# Design review: a nanobody against a DUF4326 domain

The surface under review belongs to a DUF4326 domain-containing protein from Pseudonocardiaceae. It combines a helical face, mostly charged and rich in aspartate, with neighbouring loops that offer a proline, a glutamine and further acidic side chains. The binder is a 112-residue nanobody (VHH). All structures and shifts in binding described here come from computation, and none from measurement.

Target sequence: MLAGDAVVVNVRKSGPHKHLVPWLASAGLLSYVGHAGNRHSWPQSDFANPYVREAKVDRQAMLRHYRDYLRGRDDLLDRLRAGELDGMALGCWCAPQPCHAEVLLEHAGSRA

Starting nanobody: EVQLVESGGGLVQAGGSLRLSCVASGIISSLYSMAWYRQPPGNERDWVATIRNRRTFYADSVKGRFTVSRDNAKNTLYLQMNSLEPEDTATYYCWDSNNRIWGQGTLVTVSS

A model of the two together, with the target as the first chain:
């Protein structure tokens, strides 16, 4: 969660961050990490979670599977090390429940 | 329909420079992530550089030598490659995250 200044925000238009999300997006401080076809018309993130259906059944298993998935994606790990998500609010749909954005923060926080 | 066409590859001696172009038939915007990847002979495709929302990111192996840029009026992504090394030999691809498409690639060969 606290690697650098990155935070996770819920991008639902009716959620607790409803006023913050539009400001972050317009300021270029929001990095959406979910799938295309959303209510914001935001494009697919390369960091999107391929296990979204599992999250509804067994969230801890989903987090383990996403962690393993990311471990096998050296290209994405290199992009995280290069700082693509540093200093950004990570936009997802699950907060305050843990989501793949928390896993992304773990890897961003390991950057030297 | 969106298509990506890379060009500018060729044979160059070590220490030389090349400029690659990737022309897109679709919209390139600050909300989309565009990237360069490369595939060395007999190896997997590696991430090279990303440009998104006026921020740029580079793999450690190319930092300081390569520069990614974008010309929105021409729908073109560029990769300026300086101080080329034989290890830079690869087919270079552009990637459009929004449309989830690759270009056909352009071969760069760096001779020692």
């Amino acid at each position: 969660m606290l690697a650098g200044d990155a935070v996770v925000v819920n991008v639902r238009k009716s959620g607790p961050h409803k006023h913050l999300v539009p400001w972050l997006a317009s300021a270029g401080l929001l990095s959406y990490v979910g799938h295309a076809g959303n209510r914001h018309s935001w494009p697919q993130s390369d960091f999107a979670n391929p296990y979204v259906r599992e999250a509804k059944v067994d969230r801890q298993a989903m987090l383990r599977h996403y962690r393993d998935y990311l471990r096998g994606r050296d290209d994405l790990l290199d992009r995280l090390r290069a700082g693509e998500l540093d200093g950004m609010a990570l936009g997802c749909w699950c907060a305050p429940q843990p989501c793949h954005a928390e896993v992304l923060l773990e890897h961003a926080g390991s950057r030297a | 329909e969106v298509q990506l066409v890379e060009s500018g590859g060729g044979l160059v001696q070590a220490g030389g420079s090349l400029r690659l172009s990737c022309v897109a038939s679709g919209i390139i915007s600050s909300l989309y992530s565009m990237a360069w990847y490369r595939q060395p002979p007999g190896n997997e495709r590696d991430w090279v550089a990303t440009i998104r929302n006026r921020r740029t990111f580079y793999a450690d192996s190319v930092k300081g030598r390569f520069t990614v840029s974008r010309d929105n009026a021409k729908n073109t992504l560029y990769l300026q490659m300086n101080s080329l090394e034989p290890e830079d030999t690869a087919t270079y691809y552009c990637w459009d995250s929004n449309n989830r498409i690759w270009g056909q690639g352009t071969l760069v060969t760096v001779s020692s």

Residues are numbered sequentially along each chain, without an antibody numbering scheme. At the start, the binder's framework covers the helix: Y37 hydrogen-bonds to target D75 and R79, and W47 lies across D75, D78, R79 and A82. The binder's CDR2 meets target A82 to E84, its CDR3 meets P43, Q44 and D46, and its CDR1 reaches P43. Each trial changes the template, meaning the best design so far.

## The three binder loops

Trial 1 makes W95N/N98F, and the model would expect binding that is greatly diminished. In the template, W95 hydrogen-bonds to target D46 and N98 rests against P43. The variant has no reliable placement on the target. Losing the large indole or crowding the proline with a phenyl ring could each be responsible.

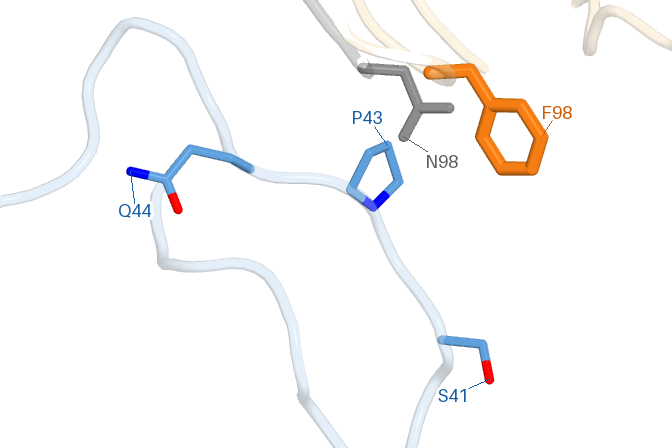
N98F near target S41, P43 and Q44, with the old side chain gray, the new one orange and target residues blue. The close-ups each come from a single predicted structure, whose polar contacts are dashed; some don't hold up in repeat predictions, and the text doesn't count them.

Trial 2 makes S29D/Y58F, which per the model probably enhances recognition of the target. Position 29 in CDR1 has no stable contact as serine or aspartate, and position 58 in CDR2 only grazes target A82 with or without its hydroxyl. These contacts do not explain the gain. Both changes enter the template.

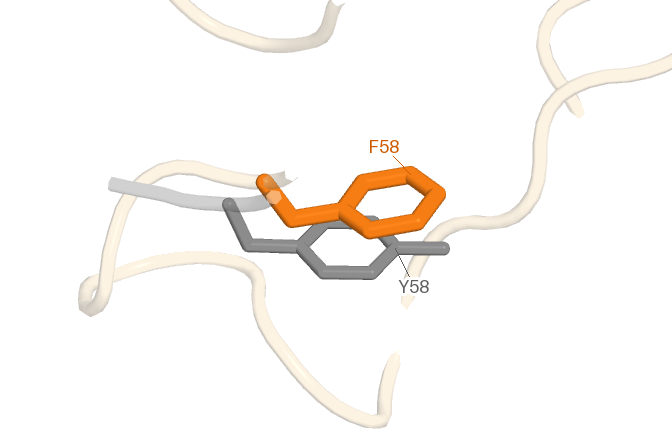
Y58F, with no target residue near enough to be drawn.

Trial 3 makes F57Y/S97F, predicted to bind far worse than the template. F57 lies against target G83 and E84, while S97 hydrogen-bonds to the backbone of Q44. Phenylalanine at 97 cannot make that bond and needs much more room, which may be why no credible complex emerges, though the added hydroxyl at 57 could also matter.

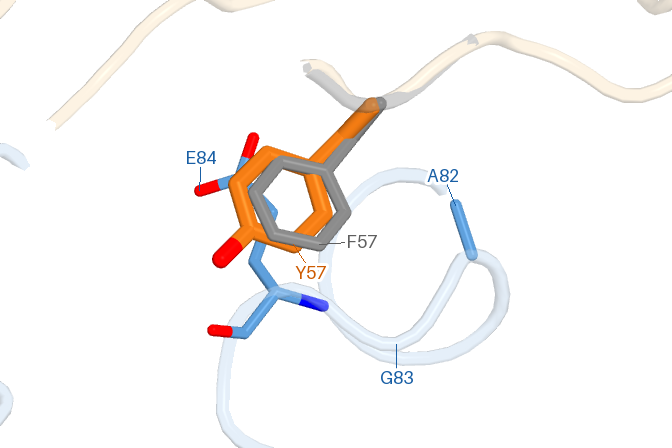
F57Y laid onto the template's pose, beside target A82, G83 and E84.

Trial 4 makes Y32F/R100Y, and the predicted outcome for engagement of the target is a large loss. Binder Y32 sits against target P43, and R100 brushes Q44. The variant's position is uncertain. Phenylalanine keeps the ring at 32, so suspicion leans toward losing a flexible, positive side chain on an acidic target, but the changes are not separated.

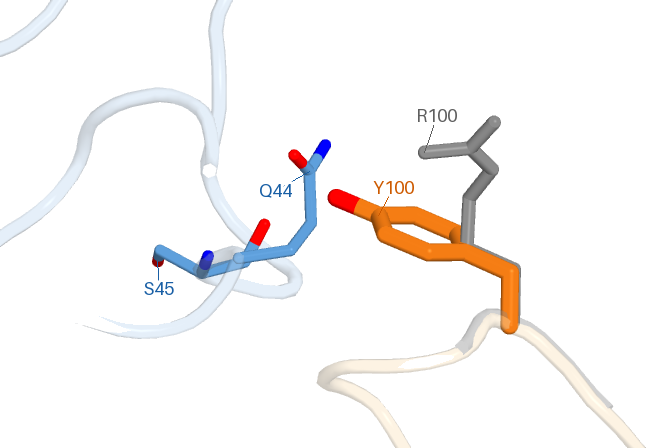
R100Y laid onto the template's pose, near target Q44 and S45.

Trial 5 makes T50W/F58L, for which the model would expect sharply diminished binding. The small T50 hydrogen-bonds to target R79 and E84 and nestles against E84, whereas F58 only skims A82. No dependable arrangement is found. A tryptophan probably overfills the polar space at 50, although leucine at 58 is not cleared.

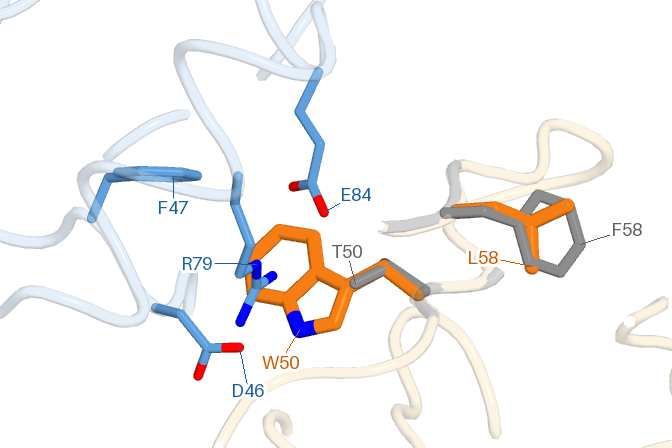
T50W/F58L laid onto the template's pose, with target D46, F47, R79 and E84.

## Around the target's P43 and D46

Trial 6 makes Y32G/R52S, and per the model this probably improves recognition. Glycine leaves only a faint contact with target P43 where the tyrosine used to lie, and serine gives up the arginine's marginal touch on target S31. Elsewhere, binder D29 now settles against P43 and R55 hydrogen-bonds to the backbone of E84, while T50 loses its hold on E84. Removing bulk may let the loops reseat, though neither change can be credited alone. Both are carried forward.

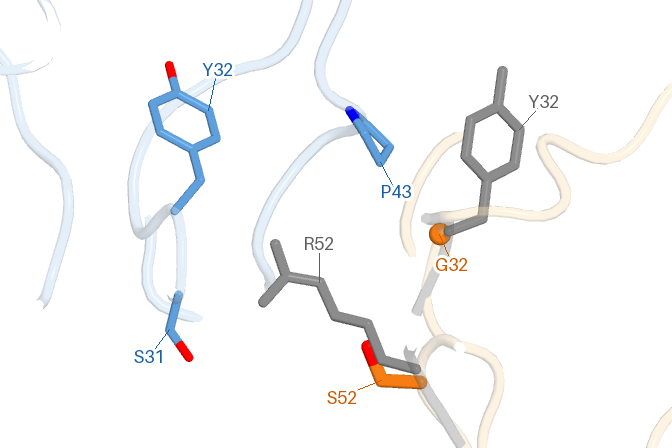
Binder changes R52S and Y32G, with the target's S31, Y32 and P43.

Trial 7 makes W95S/N98R, and versus the template, predicted binding is much weaker. W95 both covers and hydrogen-bonds to target D46, while N98 touches P43 and bonds to the backbone of Q44. The variant cannot be placed with confidence. Serine lacks the indole's reach and arginine is much longer than asparagine, so fit may matter more here than added positive charge.

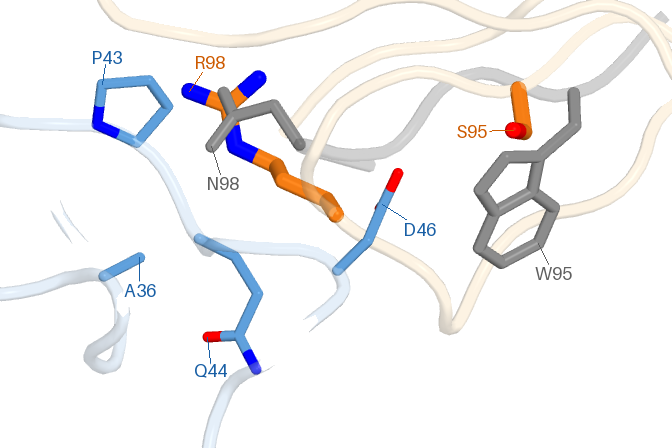
N98R and W95S, with target A36, P43, Q44 and D46.

Trial 8 makes D29Q/L31Y, and the computed outcome is a major loss of engagement. Binder D29 rests on target P43, with L31 just in reach of it. The model finds no settled complex. Both replacements are larger, which may crowd CDR1 against the rigid proline.

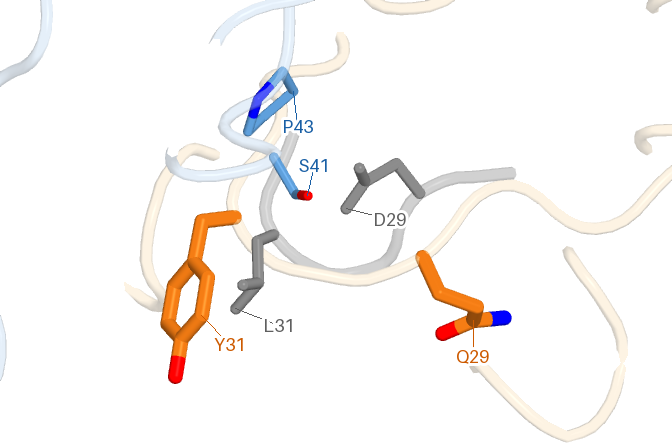
L31Y and D29Q laid onto the template's pose, near target S41 and P43.

Trial 9 makes G32E/S97N, and the model would expect binding to fall steeply. G32 lightly touches target P43, and S97 hydrogen-bonds to D46. No trustworthy placement remains. Glutamate brings bulk and negative charge toward a loop that already carries D46, and asparagine, although polar, may not reproduce serine's short hydrogen bond.

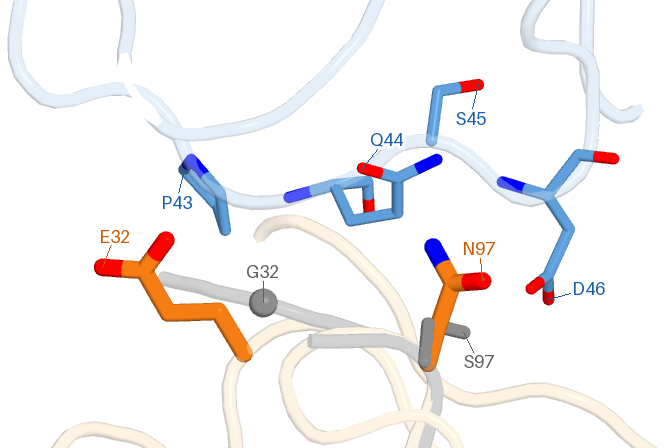
S97N and G32E laid onto the template's pose, along target P43 to D46.

## CDR2 and the neighbouring loops

Trial 10 makes S33N/R55Y, which per the model probably impairs recognition severely. S33 sits at the fringe of target D46 and R79, while R55 hydrogen-bonds to the backbone of E84 and leans on M88. The variant has no well-defined position. Tyrosine lacks arginine's charge and flexible reach on this acidic loop, and asparagine may be too large at 33.

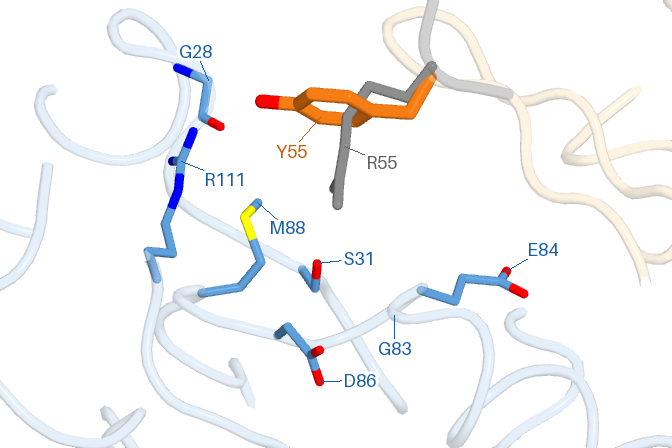
R55Y laid onto the template's pose, with target residues including G83, E84, D86 and M88.

Trial 11 makes N98D/R100Y, predicted to bind far more weakly than the template. N98 contacts target P43 and the backbone of Q44, and R100 lies along Q44. The model cannot dock the variant convincingly. Aspartate keeps asparagine's shape but cannot donate a side-chain hydrogen bond, and together the changes make CDR3 more negative near target D46, a plausible penalty.

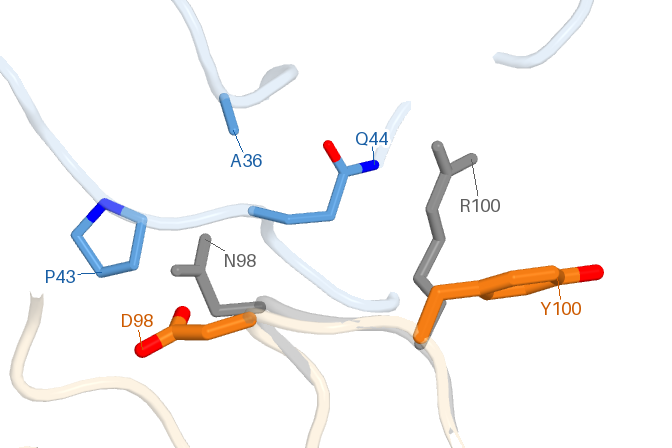
R100Y and N98D laid onto the template's pose, near target A36, P43 and Q44.

Trial 12 makes S52Q/F58Y, and the predicted outcome for engagement is an improvement. Position 52 has no lasting target contact before or after, and the restored tyrosine at 58 still only grazes A82. However, binder T50 regains hydrogen bonds to target R79 and E84 and its close fit against E84, suggesting an indirect effect on how CDR2 sits. Since swaps at 58 in both directions accompany gains, no preference there is established. Both changes join the template.

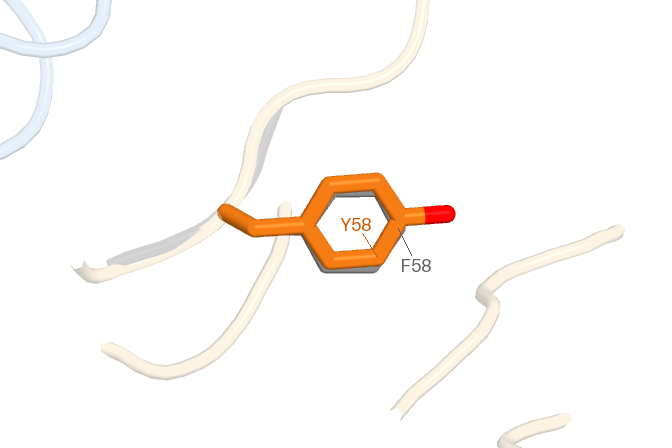
F58Y, with no target residue close enough to appear.

Trial 13 makes T50D/F57Y, and the model would expect greatly reduced binding. T50 bridges target R79 and E84, and F57 covers A82, G83 and E84. The resulting complex is too uncertain to read. Aspartate might pair with R79 but would also face the like charge of E84, and the change at 57 may add its own cost.

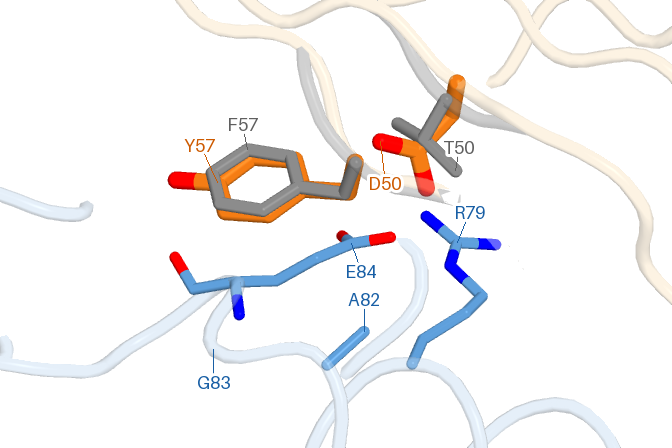
F57Y and T50D laid onto the template's pose, with target R79, A82, G83 and E84.

## CDR1 and CDR3 on the P43 to D46 loop

Trial 14 makes L31I/N98V, which per the model probably impairs recognition. L31 lies against target P43, whereas isoleucine scarcely reaches it. Valine at 98 keeps contact with P43 but loses the hydrogen bond to the Q44 backbone. Binder D29 also leaves P43, T50 loses its bond to target R79, and R55 its bond to the E84 backbone. Small differences at the proline appear to loosen distant parts of the interface.

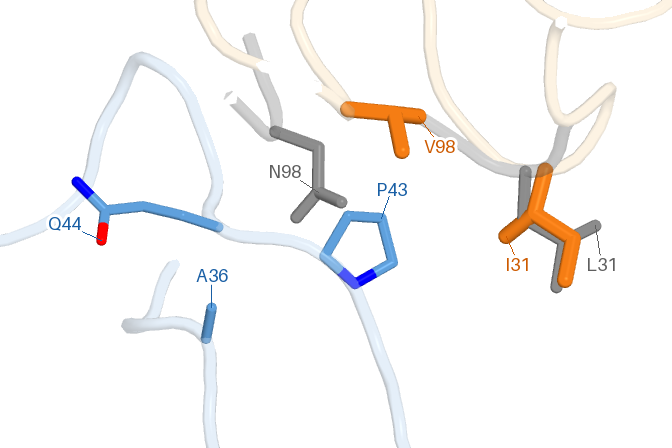
N98V and L31I, with target A36, P43 and Q44.

Trial 15 makes W95F/S97L, and against the template it is predicted to bind much worse. W95 and S97 both hydrogen-bond to target D46. Neither replacement has a side-chain donor, so the carboxylate would face hydrophobic groups without those partners. That could explain why no reliable complex is obtained, even with an aromatic ring kept at 95.

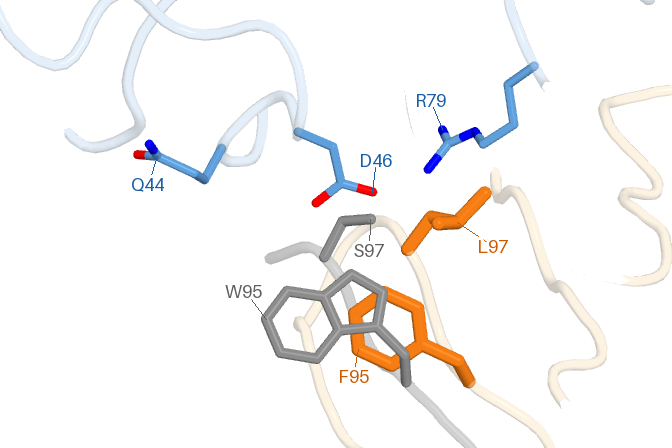
S97L and W95F, with target Q44, D46 and R79.

Trial 16 makes S33F/N98K, and the computed outcome is a heavy loss of engagement. S33 lies just within reach of target D46 and R79, and N98 holds P43 and the Q44 backbone. The variant's placement is unresolved. A phenyl ring may not fit near those charged residues, and lysine may overshoot the bond that asparagine makes.

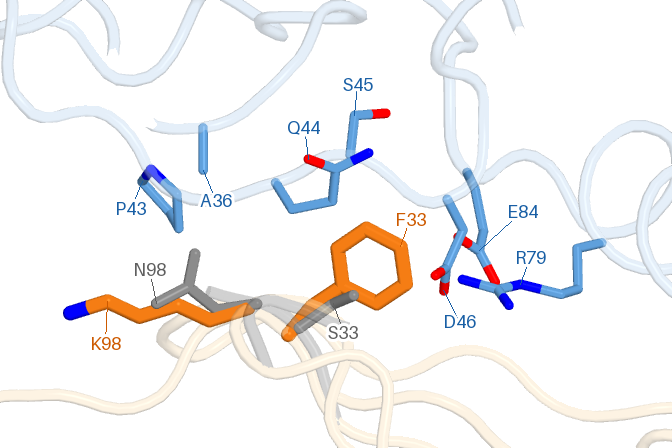
S33F and N98K laid onto the template's pose, with target residues including P43, Q44, D46 and R79.

## Binder F57 and the target's A82 to E84

Trial 17 makes F57Y/S97G, and the model would expect binding that is much diminished. Tyrosine keeps the contacts with target G83 and E84 but loses A82. Glycine gives up serine's hydrogen bond to D46 and only brushes Q44 and D46, and the binder shifts on the target. Because glycine adds no bulk, crowding at 97 cannot explain this result; the missing hydroxyl there or the extra one at 57 might.

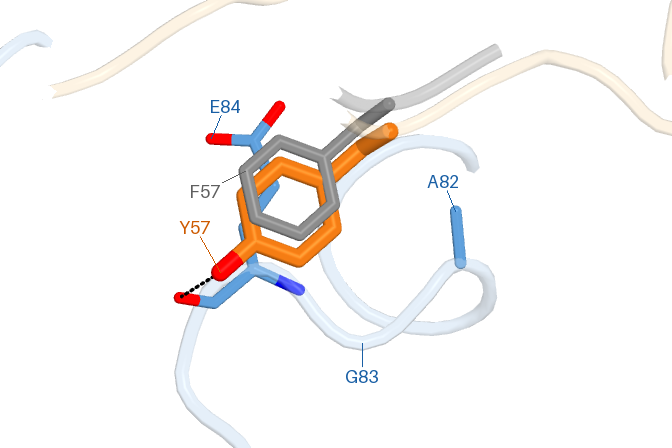
F57Y beside target A82, G83 and E84.

Trial 18 makes F57S/R100F, which per the model probably damages recognition badly. Serine removes the ring that covers target A82 to E84, and phenylalanine replaces the arginine lying along Q44. No convincing complex forms in the model. Lost packing area and lost positive charge are both plausible causes.

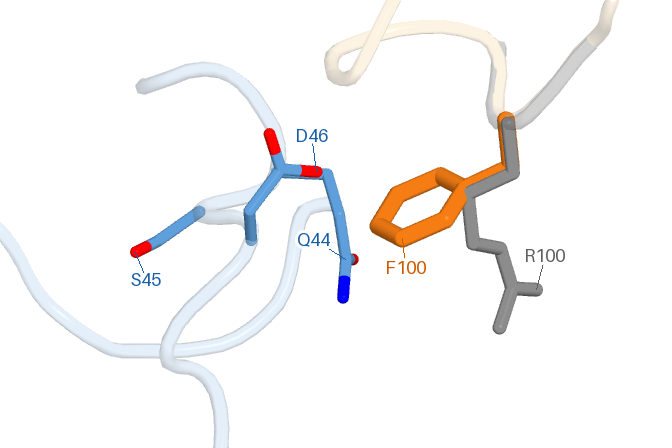
R100F laid onto the template's pose, near target Q44, S45 and D46.

Trial 19 makes S33K/F57Y, with predicted binding far below the template's. S33 is marginally in contact with target D46 and R79, and F57 spans A82 to E84. The variant's orientation is uncertain. Lysine could complement D46, but it is long and would also approach the positive R79. Tyrosine at 57 appears only in large predicted losses, though never on its own.

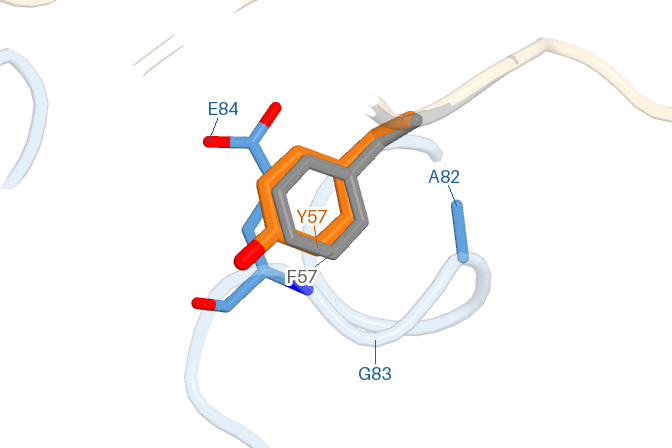
F57Y laid onto the template's pose, next to target A82, G83 and E84.

## The assembled interface

The best design overall comes from trial 12 and differs from the start by S29D/Y32G/R52Q, with position 58 back at tyrosine. It is predicted to bind far better than the starting nanobody, and confidence in its modelled interface is moderate.

Final nanobody: EVQLVESGGGLVQAGGSLRLSCVASGIIDSLGSMAWYRQPPGNERDWVATIQNRRTFYADSVKGRFTVSRDNAKNTLYLQMNSLEPEDTATYYCWDSNNRIWGQGTLVTVSS

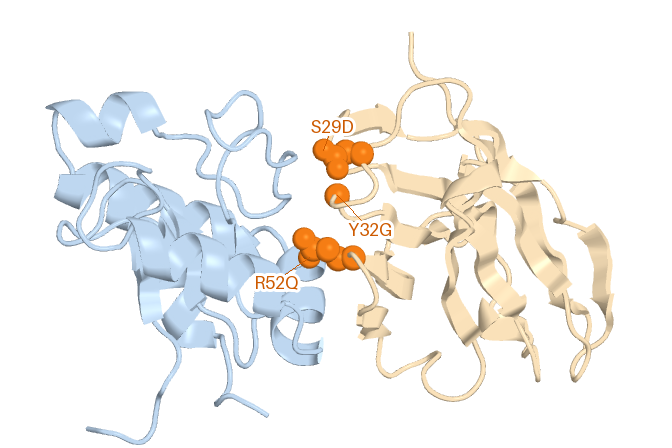
The whole final complex, with the target pale blue, the binder pale orange and side chains that differ from the start as orange spheres.

## What this target wants from a binder

The predictions favor keeping the existing core, with the caveat that every trial changes a pair of residues. On the target's D75 to A82 helix, binder Y37 and W47 supply a hydrogen-bonding ring and a broad aromatic face; neither is varied. Target R79 and E84 suit the small, neutral hydroxyl of binder T50. The target's A82 to E84 stretch suits the plain phenyl ring of F57, and the arginine at binder 55 reaches the backbone of G83 and E84 while leaning on M88.

On the other loop, the predictions favor hydrogen-bond donors for target D46, from the large W95 and the small S97. They favor the compact amide of N98 for target P43 and the Q44 backbone, with R100 alongside Q44. Binder D29 and L31 cover P43, with glycine at 32 and serine at 33 leaving room nearby.

The changes to avoid, on these predictions, are those that remove the donors facing target D46, enlarge binder 33, put bulk or negative charge at 50, replace F57 or N98, or trade R55 or R100 for aromatic rings. The predicted gains come instead from changes at the edge of the interface, in the pairs involving binder 29, 32, 52 and 58, which may help the core contacts seat better.